Designing a small helical binder for ThiS

The sulfur carrier protein ThiS poses a mixed chemical problem. Nonpolar side chains on its strands and loops lie among acidic and basic ones, so a partner has to cover greasy surface without stranding charges. The binder here is a helical miniprotein of 93 residues.

Target sequence: MEKPYMAAGRQAQRRLMVYDGTASIRVNGSHRRVRQGMTVAELALELGLEPTRVAVERNLEIVPRSTLAEVVIQDGDDFEIVTFVGGG

Starting binder: MSEEEREYREFLKFLKGLRRMLRRMMKKGMSDERIRALLEEFEELVEDFPEEHKKLFKNFLNALEASGFTLKELEKDYKKVMKDHEEEYEKSQ

The predicted pose of the binder on its target:
Amino acid sequence: MEKPYMAAGRQAQRRLMVYDGTASIRVNGSHRRVRQGMTVAELALELGLEPTRVAVERNLEIVPRSTLAEVVIQDGDDFEIVTFVGGG
Amino acid sequence: MSEEEREYREFLKFLKGLRRMLRRMMKKGMSDERIRALLEEFEELVEDFPEEHKKLFKNFLNALEASGFTLKELEKDYKKVMKDHEEEYEKSQ
């Protein structure tokens, strides 16, 4: 499907802000890129963690465990995540 | 690796992660109320830990509350809980 009305200058600006489609974040000191719209619960799952077994600090604020699925990751977010893997 | 060694290593990682989060908040001057909210989240996670680790964690929390939420006191309280954790593990061997 084509977009026949795009202006070149506006297209360049839009590509820098929209087309990238990812957010650059930090997790436990390491950089990573995630898709726009990803929640913190989804991030935990990508890391192989259970969202019910983590403590998450986002930009120096605790994220209540009950809200992890509702918090949308933003570009520049800085996370510390601690997990416990009981029973083996 | 024994189950006791696995549990020892997991609690060690847990304490190290908690210390790291606390240090970040304290260096930035976060309020006691926000630090206490972090501690409550960790308190929920520790409920599934062995009883000896729950006791050590509670002692650590009580020490932090009594000493105040400063970097100096955090390091002192952290060193104590780490030492107690090692001693409890050695006794169990």
């Amino acid at each position: 499907m084509e977009k026949p009305y795009m202006a070149a200058g506006r297209q360049a600006q839009r590509r820098l802000m929209v087309y990238d489609g990812t957010a650059s974040i930090r997790v436990n000191g390491s950089h990573r890129r995630v898709r726009q719209g990803m929640t913190v619960a989804e991030l935990a799952l990508e890391l192989g963690l259970e969202p019910t077994r983590v403590a998450v600090e986002r930009n120096l604020e605790i994220v209540p465990r009950s809200t992890l699925a509702e918090v949308v990751i933003q570009d520049g977010d800085d996370f510390e995540i601690v997990t416990f893997v009981g029973g083996g | 690796m024994s189950e006791e060694e696995r549990e020892y290593r997991e609690f060690l990682k847990f304490l190290k992660g908690l210390r790291r989060m606390l240090r970040r908040m304290m260096k930035k001057g976060m309020s006691d109320e926000r630090i206490r909210a972090l501690l409550e989240e960790f308190e929920e996670l520790v409920e599934d830990f062995p009883e000896e680790h729950k006791k050590l964690f509670k002692n650590f929390l009580n020490a932090l509350e009594a000493s105040g939420f400063t970097l100096k006191e955090l390091e002192k309280d952290y060193k104590k809980v780490m030492k107690d954790h090692e001693e409890e593990y050695e006794k169990s061997q």

Nothing here is measured in a laboratory: every structure is modelled, and each edit is judged by how its predicted interface scores. Every trial edits the binder and is compared with the best design so far, initially the starting one.

1. Leu18, in the first helix, only grazes target Val82. What does p.Leu18Ile do? It comes out behind in the prediction. Isoleucine makes the same faint contact, so the interface offers no explanation.

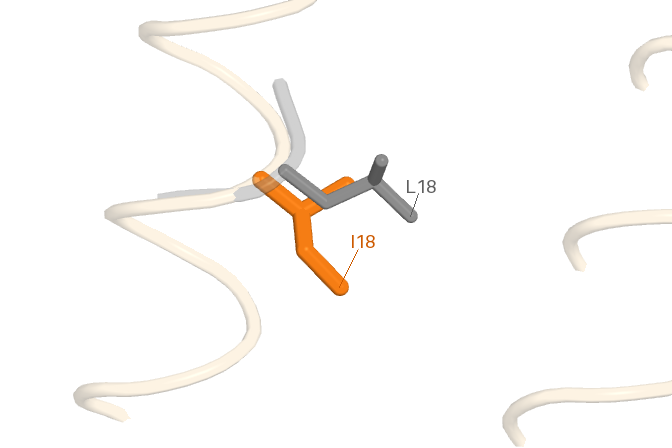
The p.Leu18Ile edit, with the old side chain gray and the new one orange; target residues, blue in later views, are too distant to be drawn. The close-ups each come from a single predicted structure, whose polar contacts are dashed; the text counts only contacts that most of the models share.

2. Leu38, in the second helix, rests against target Ile62. How does p.Leu38Phe fare? It is far inferior by the score. Phenylalanine still meets Ile62, but binder Met21 loses target Glu57 while binder Met30 picks up target Leu60. The larger ring may disturb the surrounding packing.

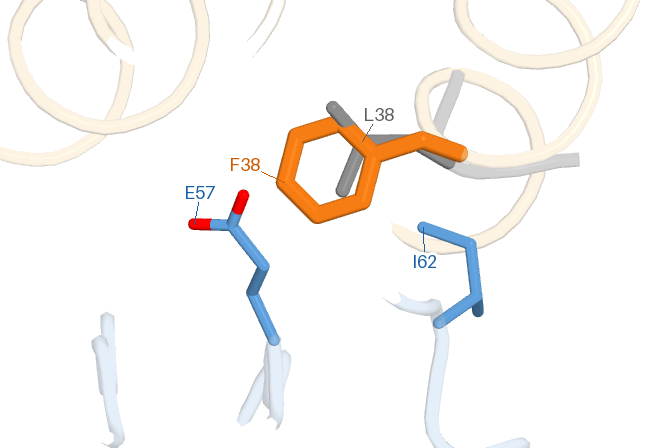
The p.Leu38Phe edit with target Glu57 and Ile62.

3. In the first helix, Glu10 lies against target Phe84 and Leu18 brushes target Val82. What follows from p.Glu10Tyr/p.Leu18Val? The pair is predicted to be very damaging. Tyrosine contacts target Val85 instead, valine still hardly reaches Val82, and binder Glu41 loses target Pro64 and its backbone hydrogen bonds with target Arg65. Neither edit can be blamed alone.

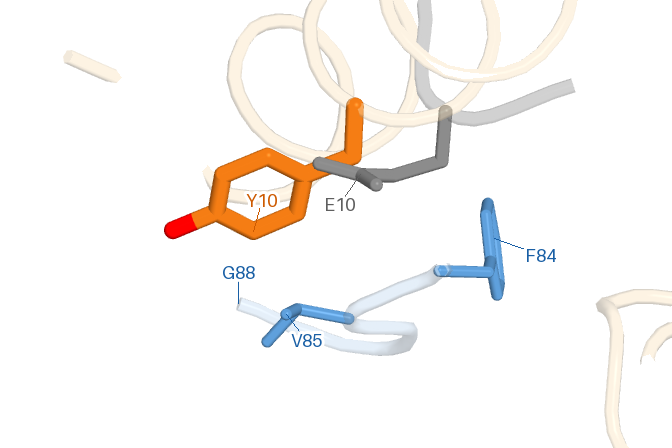
The p.Glu10Tyr edit with target Phe84, Val85 and Gly88.

4. Met21, in the first helix, spans target Ala55, Val56, Glu57, Glu80, Ile81 and Val82, while Leu18 skims Val82. How does p.Leu18Gln/p.Met21Leu compare? It falls far behind, and the prediction cannot place the binder reliably. Branched leucine may fit the strands less well than flexible methionine, or polar glutamine may upset the binder's own packing.

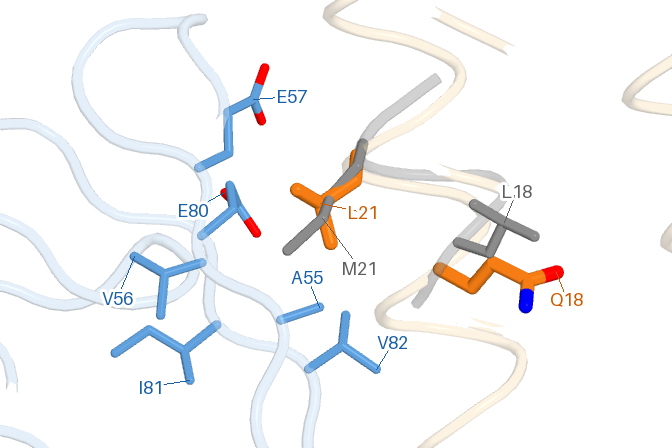
The p.Leu18Gln/p.Met21Leu edits with target Ala55 to Glu57 and Glu80 to Val82.

5. Arg6, in the first helix, has no lasting target contact. Glu41, in the second, touches target Ile62, Pro64 and Arg65, forming a salt bridge and backbone hydrogen bonds with the last. What comes of p.Arg6Leu/p.Glu41Val? The pair is superior by the score, and both edits are carried forward. Leu6 stays off the target, while Val41 sits against Ile62 and Arg65. A small nonpolar group may suit Ile62 better than a charge does, though neither edit is tested alone.

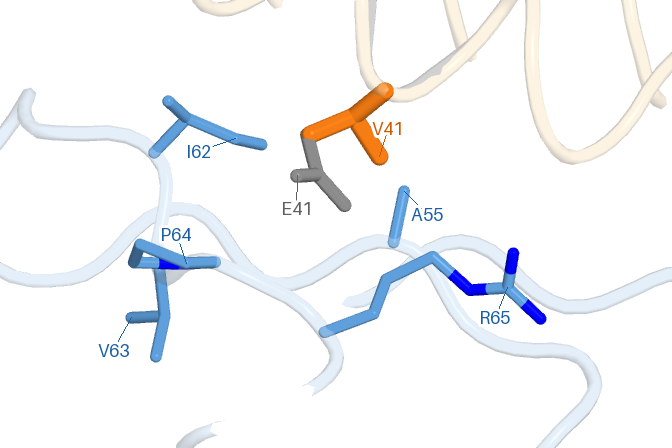
The p.Glu41Val edit with target Ala55 and Ile62 to Arg65.

6. Leu38 still leans on target Ile62. What is the effect of p.Leu38Ile? The prediction finds it damaging. The Ile62 contact survives, and binder Met25 gains target Leu60. Since this isomer and phenylalanine both lose ground, leucine's shape probably matters as well as its greasiness.

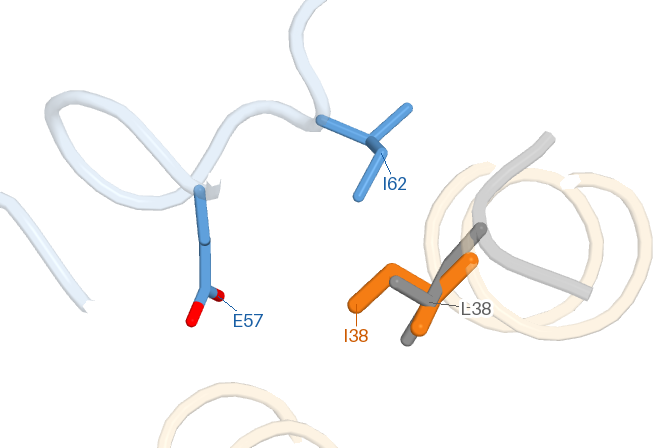
The p.Leu38Ile edit with target Glu57 and Ile62.

7. Met21 covers two target strands, from Ala55 to Glu57 and Glu80 to Val82. How does p.Met21His turn out? It is far inferior by the score, and no dependable binding arrangement emerges. A rigid, polar ring probably cannot follow this surface as methionine's pliable chain does.

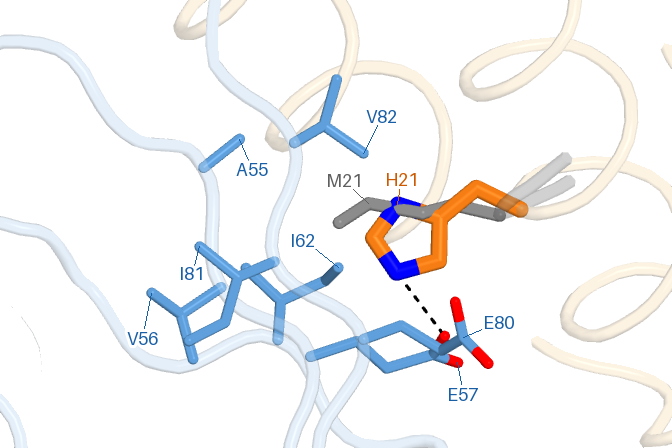
The p.Met21His edit with target Ala55 to Glu57, Ile62 and Glu80 to Val82.

8. Asp48, in the second helix, forms a salt bridge with target Arg53 and touches target Gly86. What happens with p.Asp48Glu? It is predicted to be tolerated, with about the same result, and is not adopted. Glutamate keeps the salt bridge and makes a backbone hydrogen bond with target Gly87. Either acid apparently reaches the arginine.

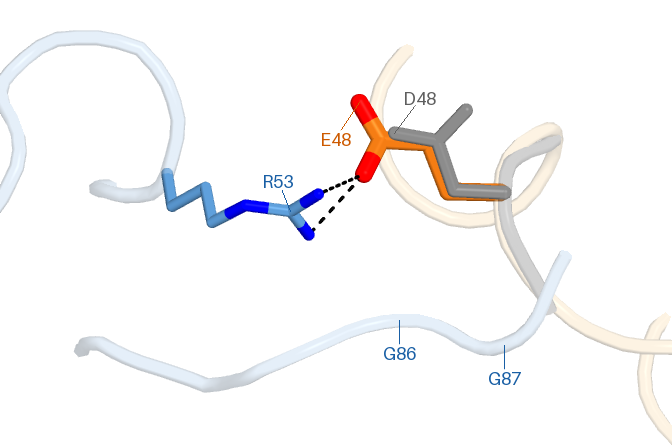
The p.Asp48Glu edit with target Arg53, Gly86 and Gly87.

9. Arg24, in the first helix, forms salt bridges with target Glu57, Asp78 and Glu80 and lies against target Leu60. Where does p.Arg24His leave the design? It ends up far behind in the prediction. Histidine hydrogen-bonds to Glu57 and touches Glu80, but the salt bridges are gone. Short and mostly uncharged, it seems a poor partner for clustered acids.

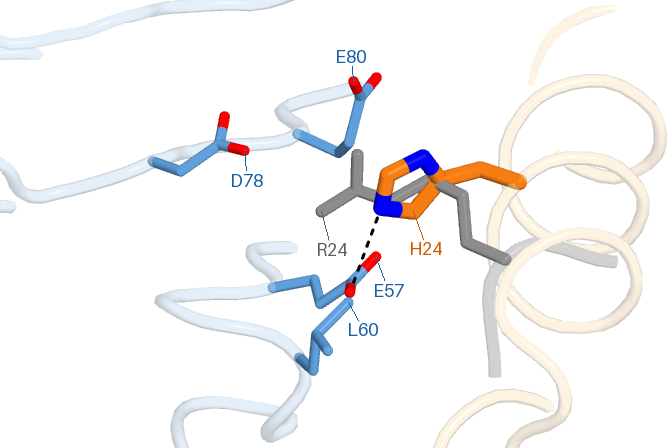
The p.Arg24His edit with target Glu57, Leu60, Asp78 and Glu80.

10. In the first helix, Lys13 contacts target Phe84, and Met25 just reaches target Glu57 and Leu60. What does p.Lys13Met/p.Met25Lys bring? The result is inferior by the score. Met13 keeps Phe84, while Lys25 gains a salt bridge with Glu57 and a hydrogen bond to the Leu60 backbone. These contacts do not explain the loss, and either edit could be responsible.

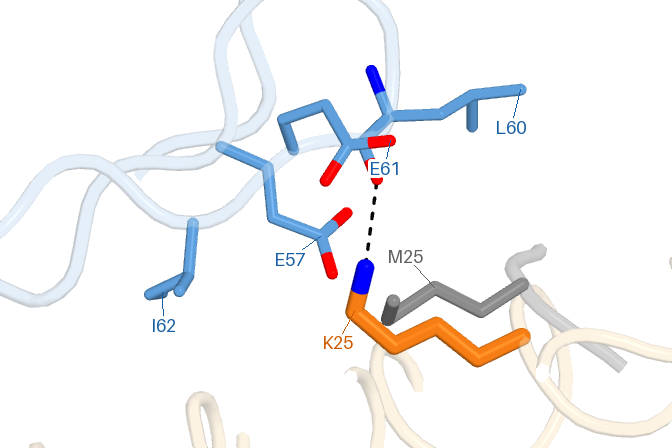
The p.Met25Lys edit with target Glu57 and Leu60 to Ile62.

11. Gly17, in the first helix, barely meets target Val82, while Arg24 engages the target's three acids and Leu60. How does p.Gly17Met/p.Arg24His perform? It is predicted to be very damaging. The binder shifts, with Met17 against target Glu57, Glu80 and Val82, and His24 touching only Leu60. Binder Met21 loses target Ala55, Val56 and Glu80. The added bulk may displace it, but histidine alone already causes a large drop.

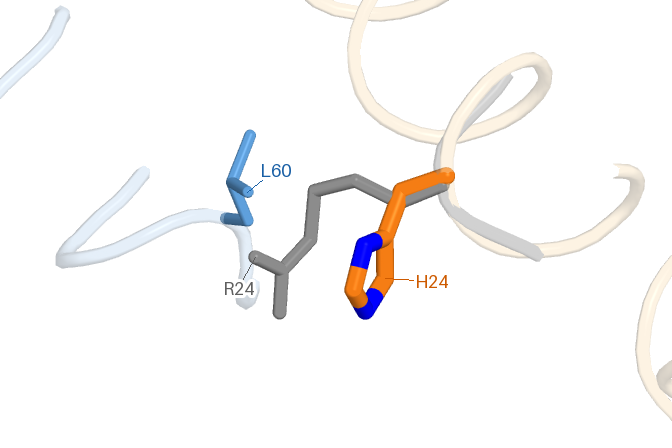
The p.Arg24His edit with target Leu60, the old binder being laid onto the new pose.

12. Glu10 now rests on target Val85 and hydrogen-bonds to its backbone. What is the result of p.Glu10Gln? The design comes out behind. Glutamine only brushes target Phe84 and Val85, and the hydrogen bond disappears. A charged carboxylate may be the better acceptor here.

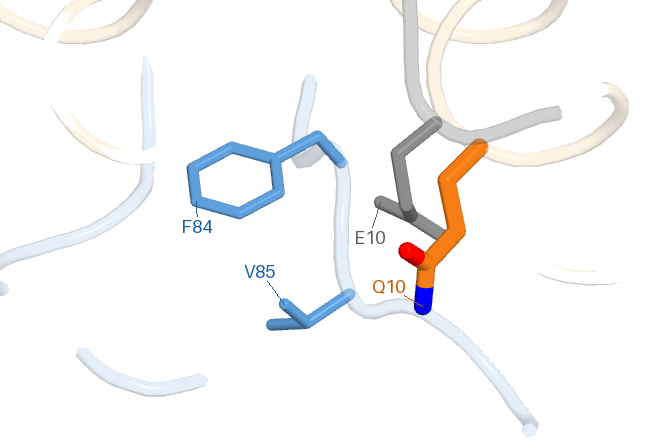
The p.Glu10Gln edit with target Phe84 and Val85.

13. With Leu6 and Val41 in place, Leu18 has no consistent target contact. What does p.Leu18Ile do in this setting? It is predicted to be advantageous and is carried forward. Isoleucine settles against target Val82. Binder Phe14, Met25 and Lys28 gain target Thr83, Glu57 and Glu61 respectively, though some second-helix contacts lapse. The same edit loses in trial 1, so its value seems to depend on how the rest of the binder sits.

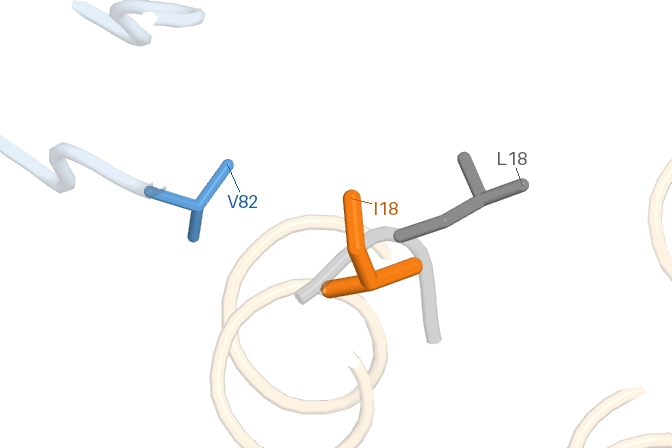
The p.Leu18Ile edit with target Val82.

14. Pro50, in the loop after the second helix, lies on target Phe84 and Gly86. How does p.Pro50Asp fare? By the score, it is inferior. Aspartate touches target Gly87 instead, and binder Val41, Phe42 and Leu45 each lose a contact. Proline may both brace the loop and offer Phe84 a nonpolar face.

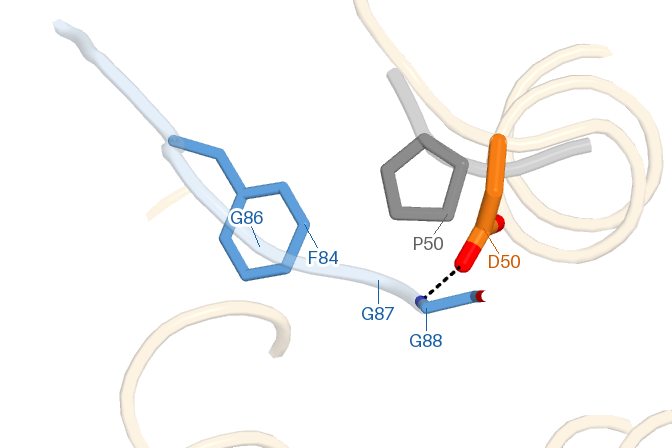
The p.Pro50Asp edit with target Phe84 and Gly86 to Gly88.

15. His53, in the third helix, also sits against target Phe84. What follows from p.His53Asp? The prediction puts it far behind. Aspartate scarcely reaches the ring, binder Glu7 loses target Phe84 and Gly86, and binder Ile18 loses target Val82. A short acid is probably a poor wall for the pocket around Phe84.

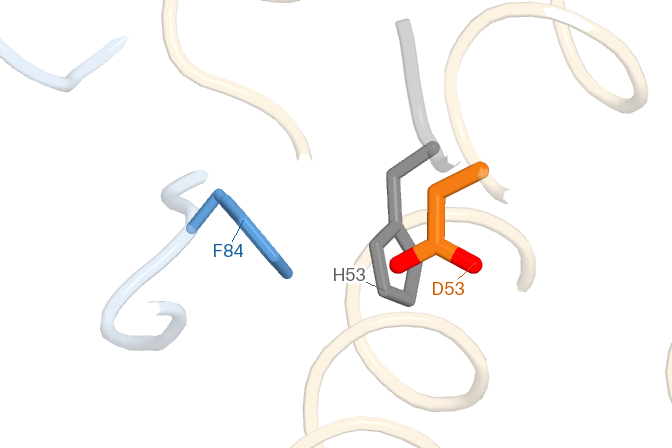
The p.His53Asp edit with target Phe84.

16. Arg24 now forms salt bridges with target Glu57 and Asp78 and touches target Leu60 and Glu80. What does p.Arg24His do alongside Ile18? It is predicted to be severely damaging, and the binder's position becomes uncertain. As before, histidine probably lacks the reach and charge for these acids.

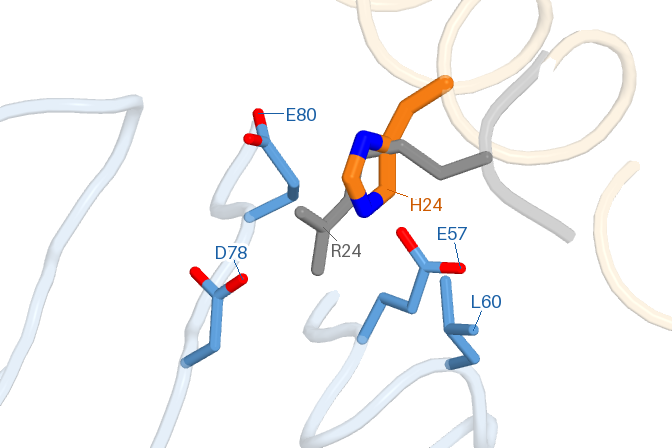
The p.Arg24His edit with target Glu57, Leu60, Asp78 and Glu80.

17. Phe42, in the second helix, covers target Ala55. How does p.Phe42Leu compare? It is far inferior by the score. Leucine hardly reaches Ala55, and binder Arg24, Lys28 and Arg34 lose contacts with target Glu57, Glu61 and Leu60 respectively. The large ring probably fills the space above the small alanine.

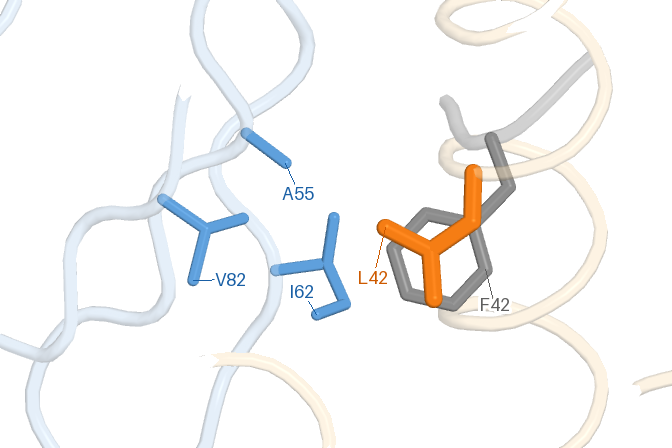
The p.Phe42Leu edit with target Ala55, Ile62 and Val82.

18. Phe14, in the first helix, lies across target Val82, Thr83 and Phe84, and Leu38 meets target Ile62. What comes of p.Phe14Leu/p.Leu38Phe? The pair comes out far behind in the prediction. The binder moves, and Leu14 loses Thr83, though Phe38 keeps Ile62. Because p.Leu38Phe is already very costly in trial 2, the share due to Leu14 is unknown.

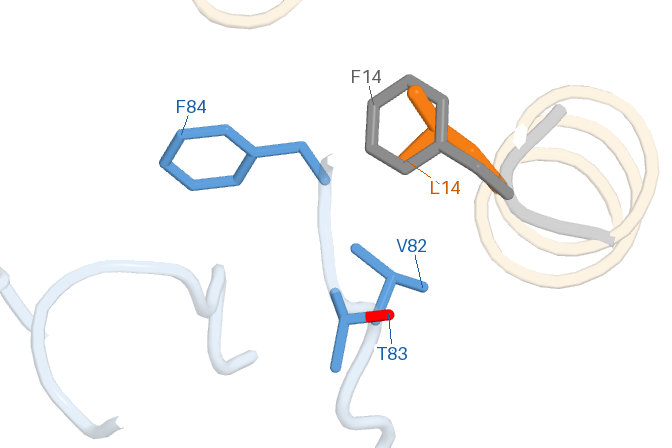
The p.Phe14Leu edit with target Val82, Thr83 and Phe84.

19. Arg24 pairs with target Glu57 and Asp78, beside target Leu60 and Glu80. What is the effect of p.Arg24Lys? It is predicted to be very damaging. Lysine forms salt bridges with Asp78 and Glu80 but loses Glu57. Positive charge alone seems insufficient, perhaps because arginine's broad guanidinium group spans these acids better.

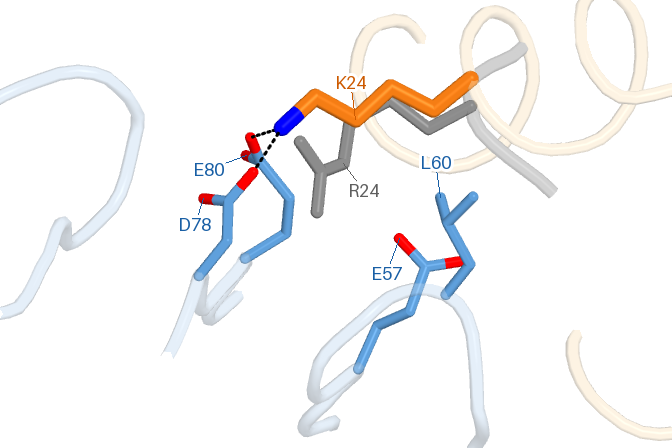
The p.Arg24Lys edit with target Glu57, Leu60, Asp78 and Glu80.

The best design overall comes from trial 13 and carries p.Arg6Leu/p.Leu18Ile/p.Glu41Val. It is far superior to the start by the score, and its interface is predicted with confidence.

Final binder: MSEEELEYREFLKFLKGIRRMLRRMMKKGMSDERIRALLEVFEELVEDFPEEHKKLFKNFLNALEASGFTLKELEKDYKKVMKDHEEEYEKSQ

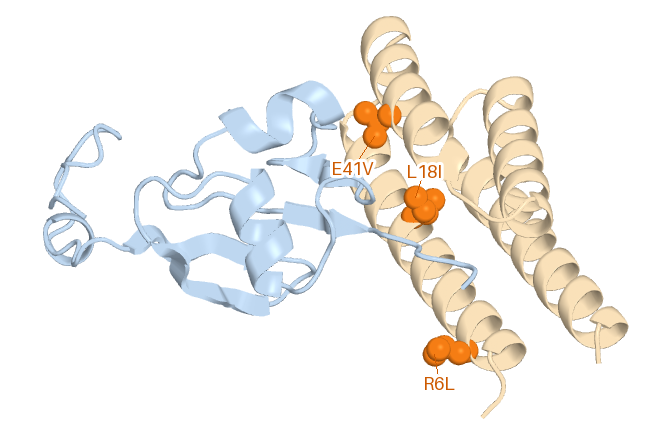
The final complex, with the target pale blue, the binder pale orange and the side chains that differ from the start as orange spheres.

The predictions favor closely fitted nonpolar side chains over the target's strands and Ile62: flexible Met21 across both strands, aromatic Phe42 over Ala55, and Leu38 against Ile62. Val41 is favored together with Leu6, and Ile18 at target Val82 only once those two are present. Around target Phe84, they favor keeping binder Pro50 and His53, with Glu10 nearby. Target Glu57, Asp78 and Glu80 call for arginine at binder position 24, while either acid at position 48 serves target Arg53.

The predictions argue against histidine or lysine at binder position 24, histidine at 21, phenylalanine or isoleucine at 38, leucine at 42, and aspartate at 50 or 53. Even a conservative swap can be costly on this surface, and an added salt bridge does not guarantee a better predicted interface.